Designing a nanobody against an IST1-like protein

The target is an IST1-like protein from rosids: MGKKLDYLLGRSFKISKLKTLVNLAISRLAVLKNQRQVRCSHARTDVIQLLNLGHQEPALLRVEYVIKEQNMLDVFLMIEAYCHLLIERITLFQNKECPDELKEAVSSLIFATSRCGGFPELQQIREMFVSRFGKEFAARAAELQNNCGVNLKARI

The starting nanobody, numbered sequentially along the chain: QVQLQESGGGLVQAGDSLRLSCTTSGSLIIILVMGWFRQAPGEEREFGASISFNGITNYADSVKGRFTISRDNAKNTVYLQMNSLKAEDTAVYYCAARRPSFFRRLEAFDYWGQGTQVTVSS

This is the structural model for those sequences.
């Protein structure tokens, strides 16, 4: 009951809570990156071993896994970069509207939740942004990121 | 739009050191990777070095151990420290930047500077 009143009056969004969550997300990213780096290192070793044994088709399948793990490490790098930008510009969230300067970061972090499992801090950050900026903003953010992929394909 | 401005090129003697700088301009644009490429007359542009937002570096074998890339995120600037320069290092050096992408084109660079000449005389 008090929670819904605070939401209607815009008092549910706390910059200090966001800052705490973003810092926790940066700490989580260190763990997630290490786990993926270890997986990636083992998979590269497997590829070399399979090639040395002449097992070319299994090696190619294992290369696909290596590429998948590398792509995920790059996603984590992007999330980390956006988290640092949010910390640097955190006071811009004093305004009710999403700051123009941070729209890319906010939209990208919302979209990134669809690509990352096991990242509760990112989910909580997404929930804060949805609560603050509305479901329509969040849906558009996810949709625009998908459409950027179509545009990037055309640029190749 | 992101603009890249190189500086610090010039004429030096073999064995000398030179430090290149590349500054990005643009409102709150996240740059995931910054890199340096070089192109000698009549040759293809070649990779020299790169640095990610979080400081992970990569070097071409031809410059490893002599060149050091570093980044100052507060100034939106990347540096290339070039030590023990050789005549073979003579080239136009280009700064490049890669923006975030959720798609699999990890080595593409989206933005390029105009280049700065480095000439190493014997």
């Amino acid at each position: 009951m008090g929670k819904k009143l605070d939401y209607l009056l815009g008092r549910s969004f706390k910059i200090s809570k966001l800052k705490t969550l973003v810092n926790l997300a940066i700490s989580r990213l260190a763990v997630l990156k290490n786990q993926r780096q270890v997986r990636c290192s083992h998979a590269r070793t497997d590829v070399i071993q399979l090639l040395n044994l002449g097992h070319q088709e299994p090696a190619l399948l294992r290369v696909e896994y290596v590429i998948k793990e590398q792509n995920m490490l790059d996603v984590f790098l992007m999330i980390e970069a956006y988290c640092h930008l949010l910390i640097e510009r955190i006071t811009l969230f004093q305004n009710k509207e999403c700051p123009d300067e941070l729209k890319e970061a906010v939209s990208s972090l919302i979209f990134a939740t669809s690509r990352c499992g096991g990242f509760p801090e990112l989910q909580q950050i997404r929930e804060m942004f949805v609560s603050r900026f509305g479901k329509e903003f969040a849906a558009r953010a996810a949709e625009l990121q998908n459409n950027c992929g179509v545009n990037l394909k055309a640029r190749i | 739009q992101v603009q890249l401005q190189e500086s610090g090129g010039g004429l030096v003697q073999a064995g000398d050191s030179l430090r290149l700088s590349c500054t990005t301009s643009g409102s709150l644009i996240i740059i995931l990777v910054m890199g340096w490429f070089r192109q000698a007359p009549g040759e293809e542009r070649e990779f020299g070095a790169s640095i990610s937002f979080n400081g992970i570096t990569n070097y071409a074998d031809s410059v490893k151990g002599r060149f050091t890339i570093s980044r100052d995120n507060a100034k939106n600037t990347v540096y290339l420290q070039m030590n023990s320069l050789k005549a073979e290092d003579t080239a136009v050096y280009y700064c490049a930047a890669r923006r975030p992408s959720f798609f699999r084109r990890l080595e593409a660079f989206d933005y390029w500077g105009q280049g700065t000449q480095v000439t190493v005389s014997s």

All structures and all gains or losses in binding are computed predictions, unconfirmed by measurement.

1. Binder I30 in CDR1 rests on target Y82 and L85, while binder N54 in CDR2 grazes target K33, L77 and E80. What is the predicted effect of I30Y with N54M on binding? Negative. The candidate has no reliable pose, and the starting nanobody remains the working design. Tyrosine may be too bulky for the isoleucine's place, but either swap could be responsible.

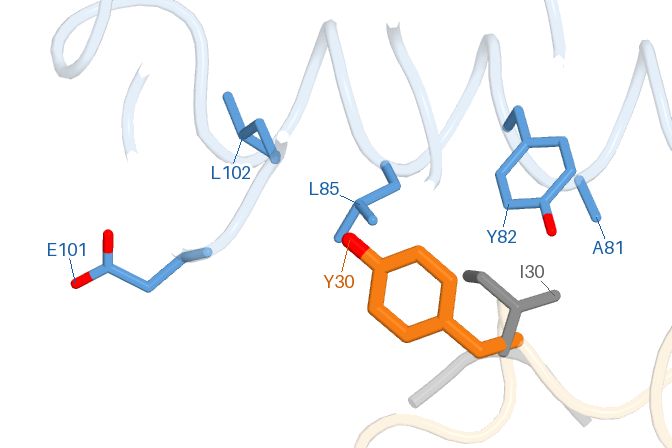
I30Y laid onto the earlier pose, with the old side chain gray, the new one orange, and target A81, Y82, L85, E101 and L102 blue. In every panel, a dashed line is a polar contact in that particular model; the discussion ignores those that don't recur across predictions.

2. Binder F109 in CDR3 makes no lasting contact with the target. Is the F109Y candidate predicted to bind more tightly or more loosely than the working design? More tightly, so the swap is kept. Y109 makes no lasting contact either, and the interface does not explain why an added hydroxyl helps.

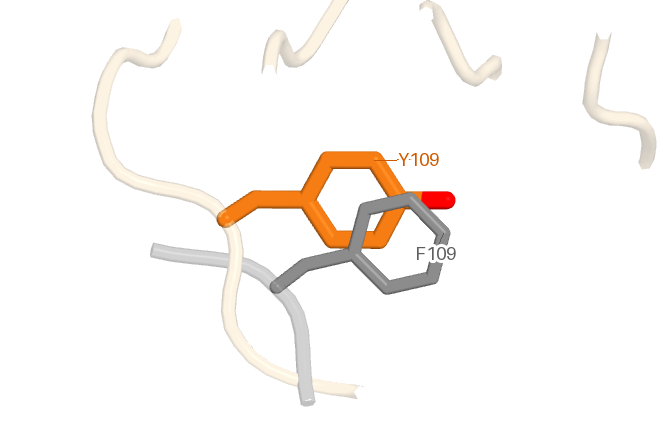
F109Y, with no target residue near enough to be drawn.

3. Binder F53 in CDR2 lies against target E80, A81 and H84, and binder F102 in CDR3 sits among target V75, M78, S108, F111 and A112. Does F53G with F102V strengthen the modelled hold on the target? No, predicted binding gets much weaker, and both swaps are dropped. No dependable pose emerges. Removing two aromatic rings probably sacrifices much nonpolar packing, though their separate costs are unknown.

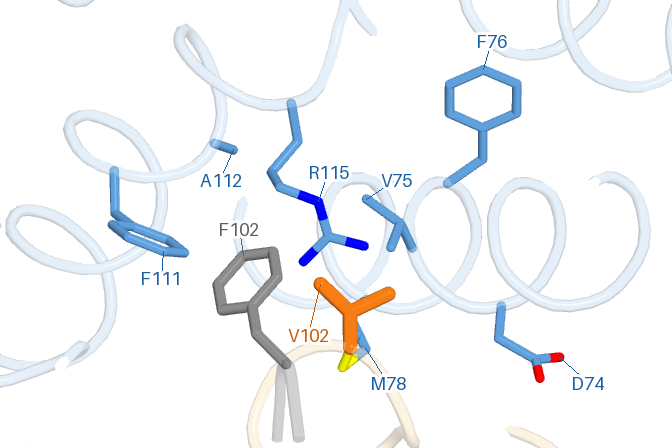
F102V laid onto the earlier pose, with target D74, V75, F76, M78, F111, A112 and R115.

4. In CDR1, binder L28 brushes target R89, and binder V33 has no stable contact. Is the candidate with L28Y and V33Y expected to bind less or more avidly than the working design? More avidly, and both swaps are carried forward. Y28 lies against target R89 and E101, while Y33 hydrogen-bonds to target D74 and touches L77. The pose shifts: binder R98 gains a salt bridge to target D74, and binder I30 leaves target A81. The tyrosines plausibly supply reach and polar tips suited to these charged neighbors, but neither can be credited alone.

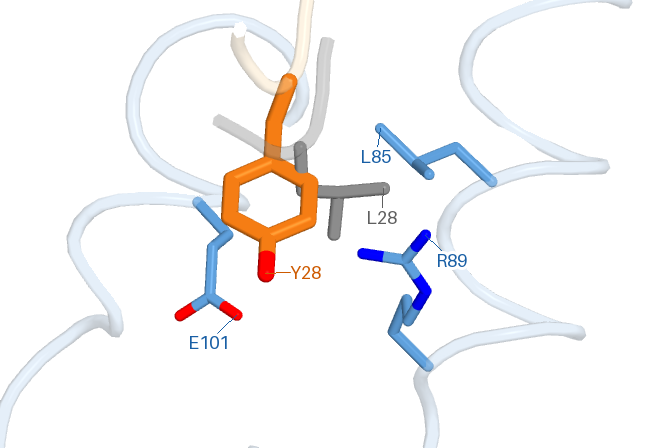
L28Y beside target L85, R89 and E101.

5. Binder I30 contacts target Y82 and L85, whereas binder R105 in CDR3 has no regular partner. Can the candidate with I30V and R105F out-bind the working design in the prediction? No, it roughly ties and is set aside. V30 keeps target Y82 but loses L85, and F105 meets target N71 and V75. A loss and a gain may cancel, or both may matter little.

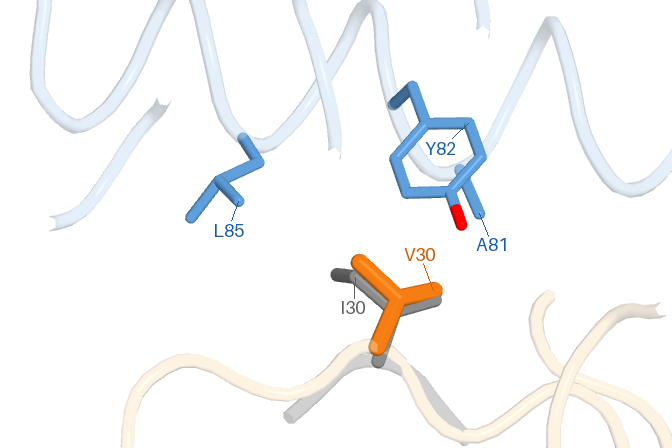
I30V beside target A81, Y82 and L85.

6. Binder I56 in CDR2 only just reaches target Q37. What does I56Y do to predicted binding? Helps. The swap joins the working design. Y56 spreads across target K33, Q37, L73 and L77, while the pose shifts and binder Y33 lets go of target L77. The broad ring probably covers the leucines and the carbon stems of the lysine and glutamine better than isoleucine can.

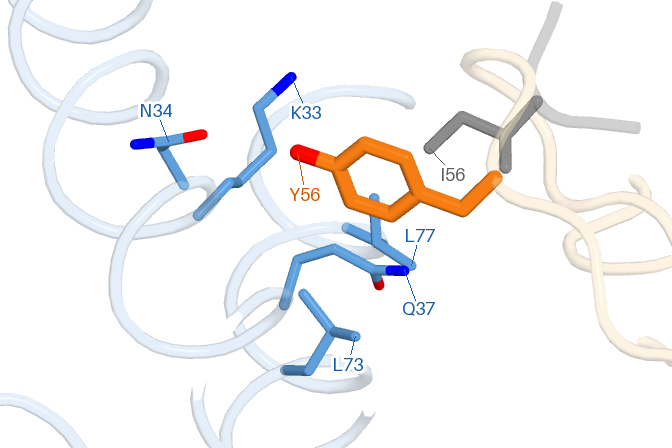
I56Y among target K33, N34, Q37, L73 and L77.

7. Binder R105 still lacks a consistent contact. With R105F alone, is binding predicted to be tighter or looser than in the working design? Neither; it is about the same, and arginine stays. F105 again lies on target N71 and V75, so an added contact need not bring a benefit. This also suggests that I30V costs little in candidate 5.

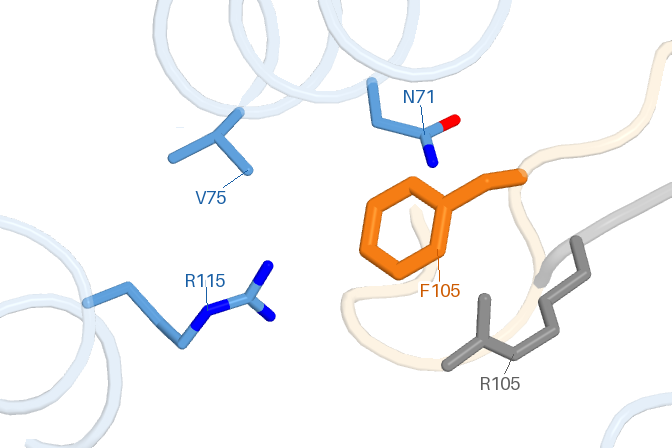
R105F beside target N71, V75 and R115.

8. Binder Y28 now only skims target E101, and binder S101 in CDR3 lightly touches target M78. Does Y28S with S101T strengthen the computed grip? No, predicted binding is far weaker, and the pair is discarded. The candidate cannot be placed with confidence, and such light original contacts do not explain so large a loss.

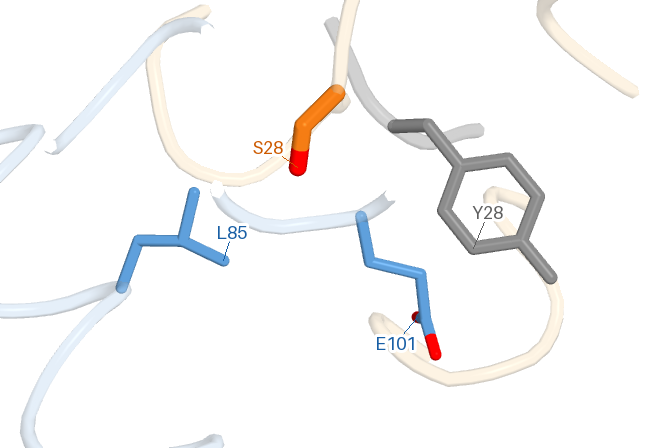
Y28S beside target L85 and E101.

9. Suppose Y28S is made alone, replacing the ring that skims target E101. Is this candidate expected to bind less or more avidly than the working design? Far less avidly, so Y28 stays. Again there is no trustworthy pose, and this swap is enough to account for candidate 8. The ring may support the shape of CDR1, a role that its target contacts would not reveal.

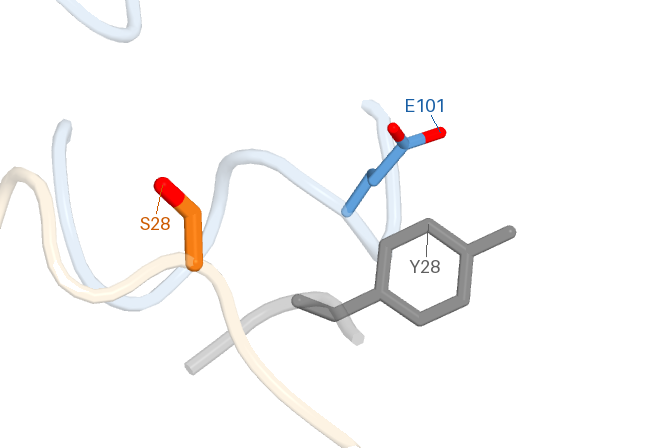
Y28S laid onto the earlier pose, beside target E101.

10. Binder Y56 covers target K33, Q37, L73 and L77, and binder P100 in CDR3 rests on target M78 and Y82. Can the candidate with Y56I and P100A out-bind the working design in the model? No, it falls far short and is dropped. I56 merely grazes target Q37. A100 loses target M78 but stays on Y82, adding a backbone hydrogen bond to it. In the shifted pose, binder F102 trades target Q145 for Y82, and binder F103 gains target L144. Undoing candidate 6 probably hurts, and losing proline's rigidity may add to the cost.

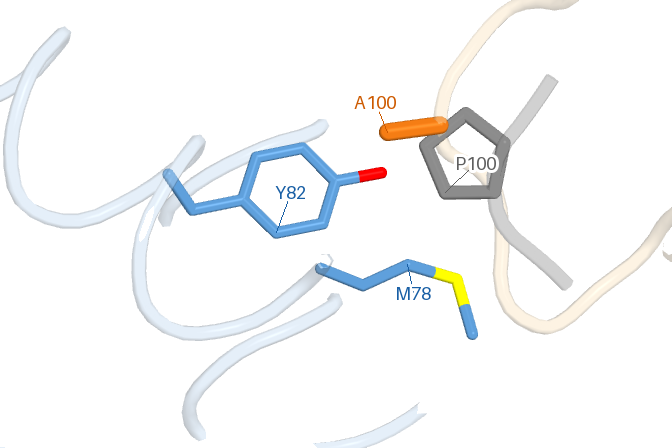
P100A beside target M78 and Y82.

11. Binder N54 now sits against target L77. What is the effect of N54R on predicted binding? Strongly negative, so asparagine is retained. R54 reaches target E80 and H84, hydrogen-bonding to the histidine. The pose shifts, bringing binder F103 onto target R155, but binder Y33 loses its packing against target D74 and binder Y56 leaves target L77. Accommodating the long arginine seems to disturb more valuable contacts than it creates.

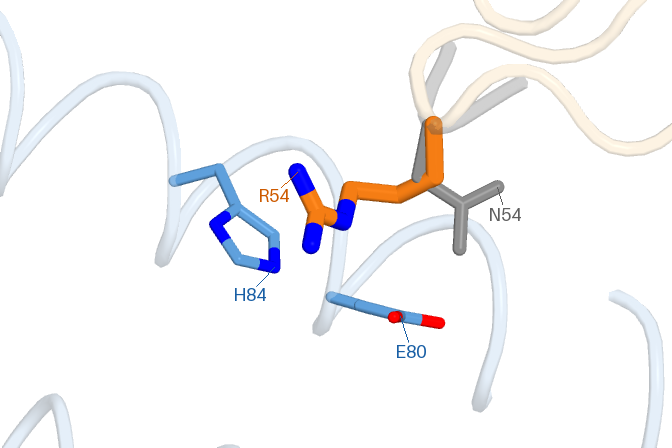
N54R, with the old binder laid onto the new pose, beside target E80 and H84.

12. Binder Y33 hydrogen-bonds to target Q70 and D74, while binder Y56 spans target K33, Q37, L73 and L77. Is the candidate with Y33V and Y56I predicted to bind more tightly or more loosely than the working design? Much more loosely, and both tyrosines stay. No reliable pose is found. Valine cannot make those side-chain hydrogen bonds and isoleucine covers less surface, which likely explains the loss, although Y33's own share is not isolated.

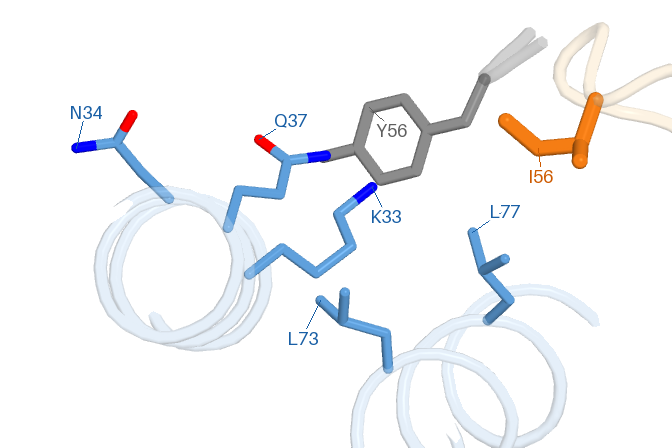
Y56I among target K33, N34, Q37, L73 and L77.

13. Binder R99 in CDR3 forms a salt bridge with target E104, and binder Y56 occupies the same patch as before. Does Y56F with R99K strengthen the modelled hold? No, predicted binding weakens, and neither swap is kept. F56 retains target K33, Q37 and L77 but loses L73, and K99 has no stable contact. Arginine's longer, forked tip, tyrosine's hydroxyl, or both appear to matter, conservative as these swaps look.

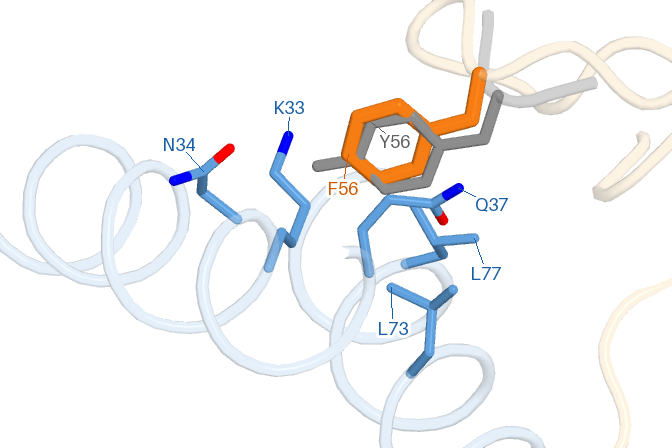
Y56F among target K33, N34, Q37, L73 and L77.

14. Binder I29 in CDR1 has no lasting contact, while binder F103 in CDR3 lies on target F111, Q145, N146 and G149. Is the candidate with I29V and F103R expected to bind less or more avidly than the working design? More avidly, and it becomes the working design. V29 still has no regular partner, and R103 rests on target V150, near the like-charged target R155. Giving up aromatic packing for possible repulsion does not explain the gain, and either swap could be its source.

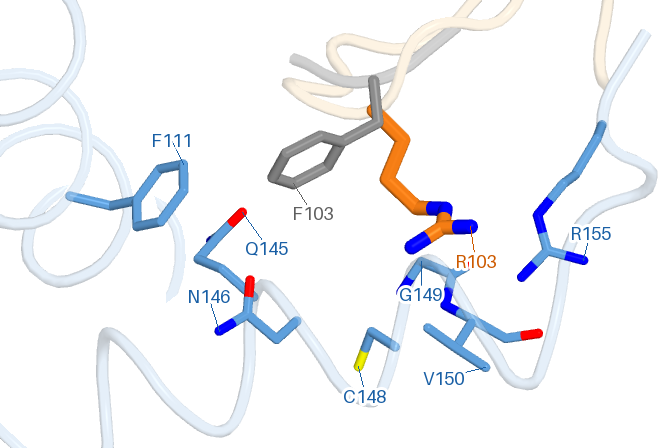
F103R among target F111, Q145, N146, C148, G149, V150 and R155.

15. Binder I30 still touches target Y82 and L85, and binder R104 in CDR3 brushes target R155. Can the candidate with I30V and R104G out-bind the working design in the prediction? No, it falls far short and is rejected. V30 loses target L85, G104 has no persistent contact, and binder Y56 loses target K33. Thinner packing and a more flexible CDR3 may both contribute.

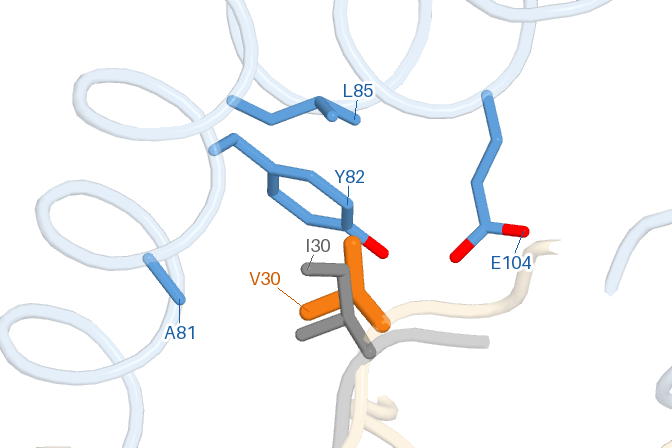
I30V beside target A81, Y82, L85 and E104.

16. Binder Y56 lies across target K33, Q37, L73 and L77, with binder R104 just reaching target R155. What is the predicted effect of Y56V with R104Q on binding? Strongly negative, so the working design stands. V56 loses the whole patch, Q104 settles on target N71, and the shifted pose costs binder Y33 its hydrogen bond to target Q70. The missing ring is a likely cause, in line with candidate 6, though R104Q may share the blame.

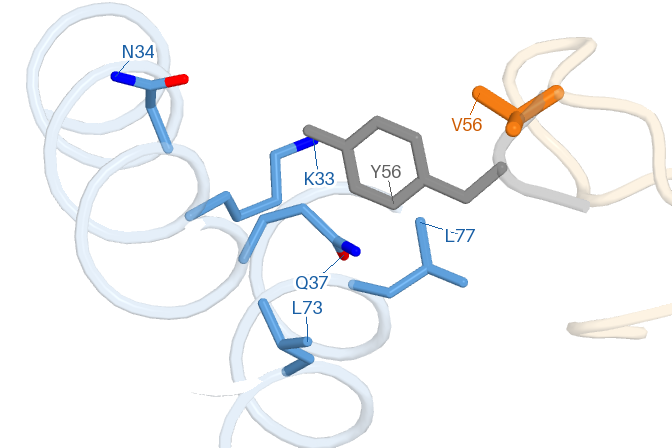
Y56V among target K33, N34, Q37, L73 and L77.

17. Take R104G alone, removing the side chain that brushes target R155. Is this candidate predicted to bind more tightly or more loosely than the working design? More loosely, and R104 stays. G104 only grazes target N71, so the cost may come from a floppier loop. The loss is smaller than in candidate 15, implying that I30V does harm there despite seeming tolerable in candidate 5.

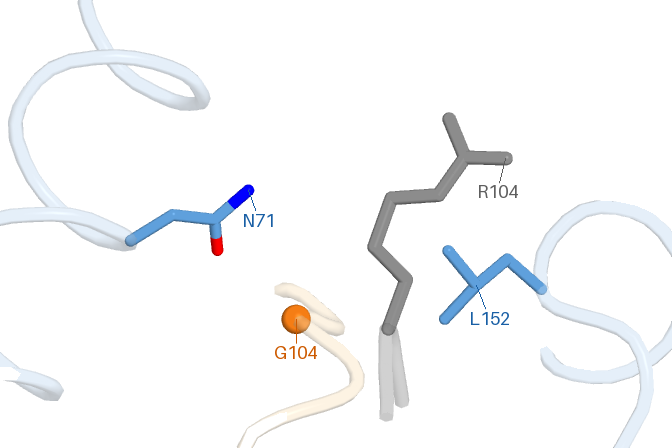
R104G beside target N71 and L152.

18. Binder R105 now lightly touches target A154, R155 and I156, all in a loop. Does R105P strengthen the computed hold? No, predicted binding gets weaker, and the swap is dropped. P105 skims target V150, and binder I30 gains target A81. Since phenylalanine is tolerated here in earlier designs, proline's backbone constraint is a likelier cause than the lost charge.

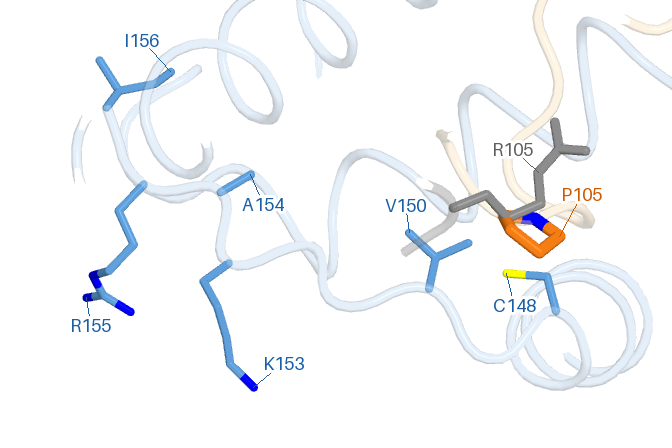
R105P among target C148, V150, K153, A154, R155 and I156.

The best design overall is candidate 14, which carries L28Y, I29V, V33Y, I56Y, F103R and F109Y. It is predicted to bind far better than the starting nanobody, and its modelled interface is confident.

Its sequence: QVQLQESGGGLVQAGDSLRLSCTTSGSYVIILYMGWFRQAPGEEREFGASISFNGYTNYADSVKGRFTISRDNAKNTVYLQMNSLKAEDTAVYYCAARRPSFRRRLEAYDYWGQGTQVTVSS

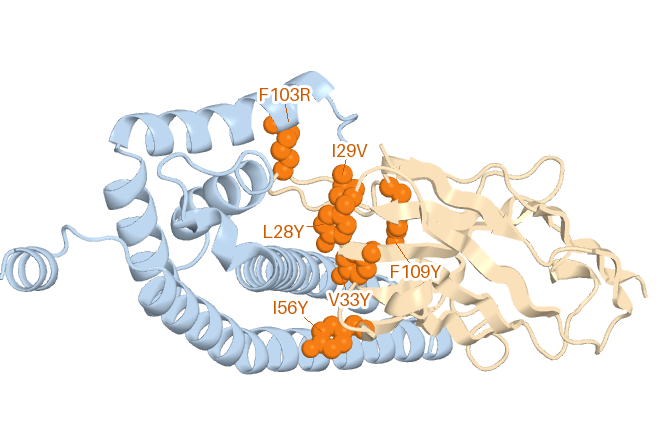
The whole final complex, with the target pale blue, the binder pale orange and the side chains that differ from the start as orange spheres.

The predictions favor a binder that covers the target's helices with nonpolar and aromatic side chains. Binder I30 lies on target Y82 and L85, binder L32 and F53 flank target L77, and binder P100 and F102 gather around target M78, with F102 extending to target F111 and R115. The clearest single gain in packing comes from tyrosine at binder position 56, spanning target K33, Q37, L73 and L77.

Around this core, they favor polar groups with enough reach: binder Y33 hydrogen-bonding to target Q70 and D74, and binder R98 and R99 forming salt bridges with target D74 and E104, respectively. They also favor binder Y28, Y109 and the pair V29 and R103, for reasons the contacts leave open.

The changes to avoid, as modelled, are serine at binder position 28, arginine at 54, glycine at 104 and proline at 105. Paired swaps also argue for keeping isoleucine at 30 and against shrinking the aromatic side chains at 33, 53, 56 and 102.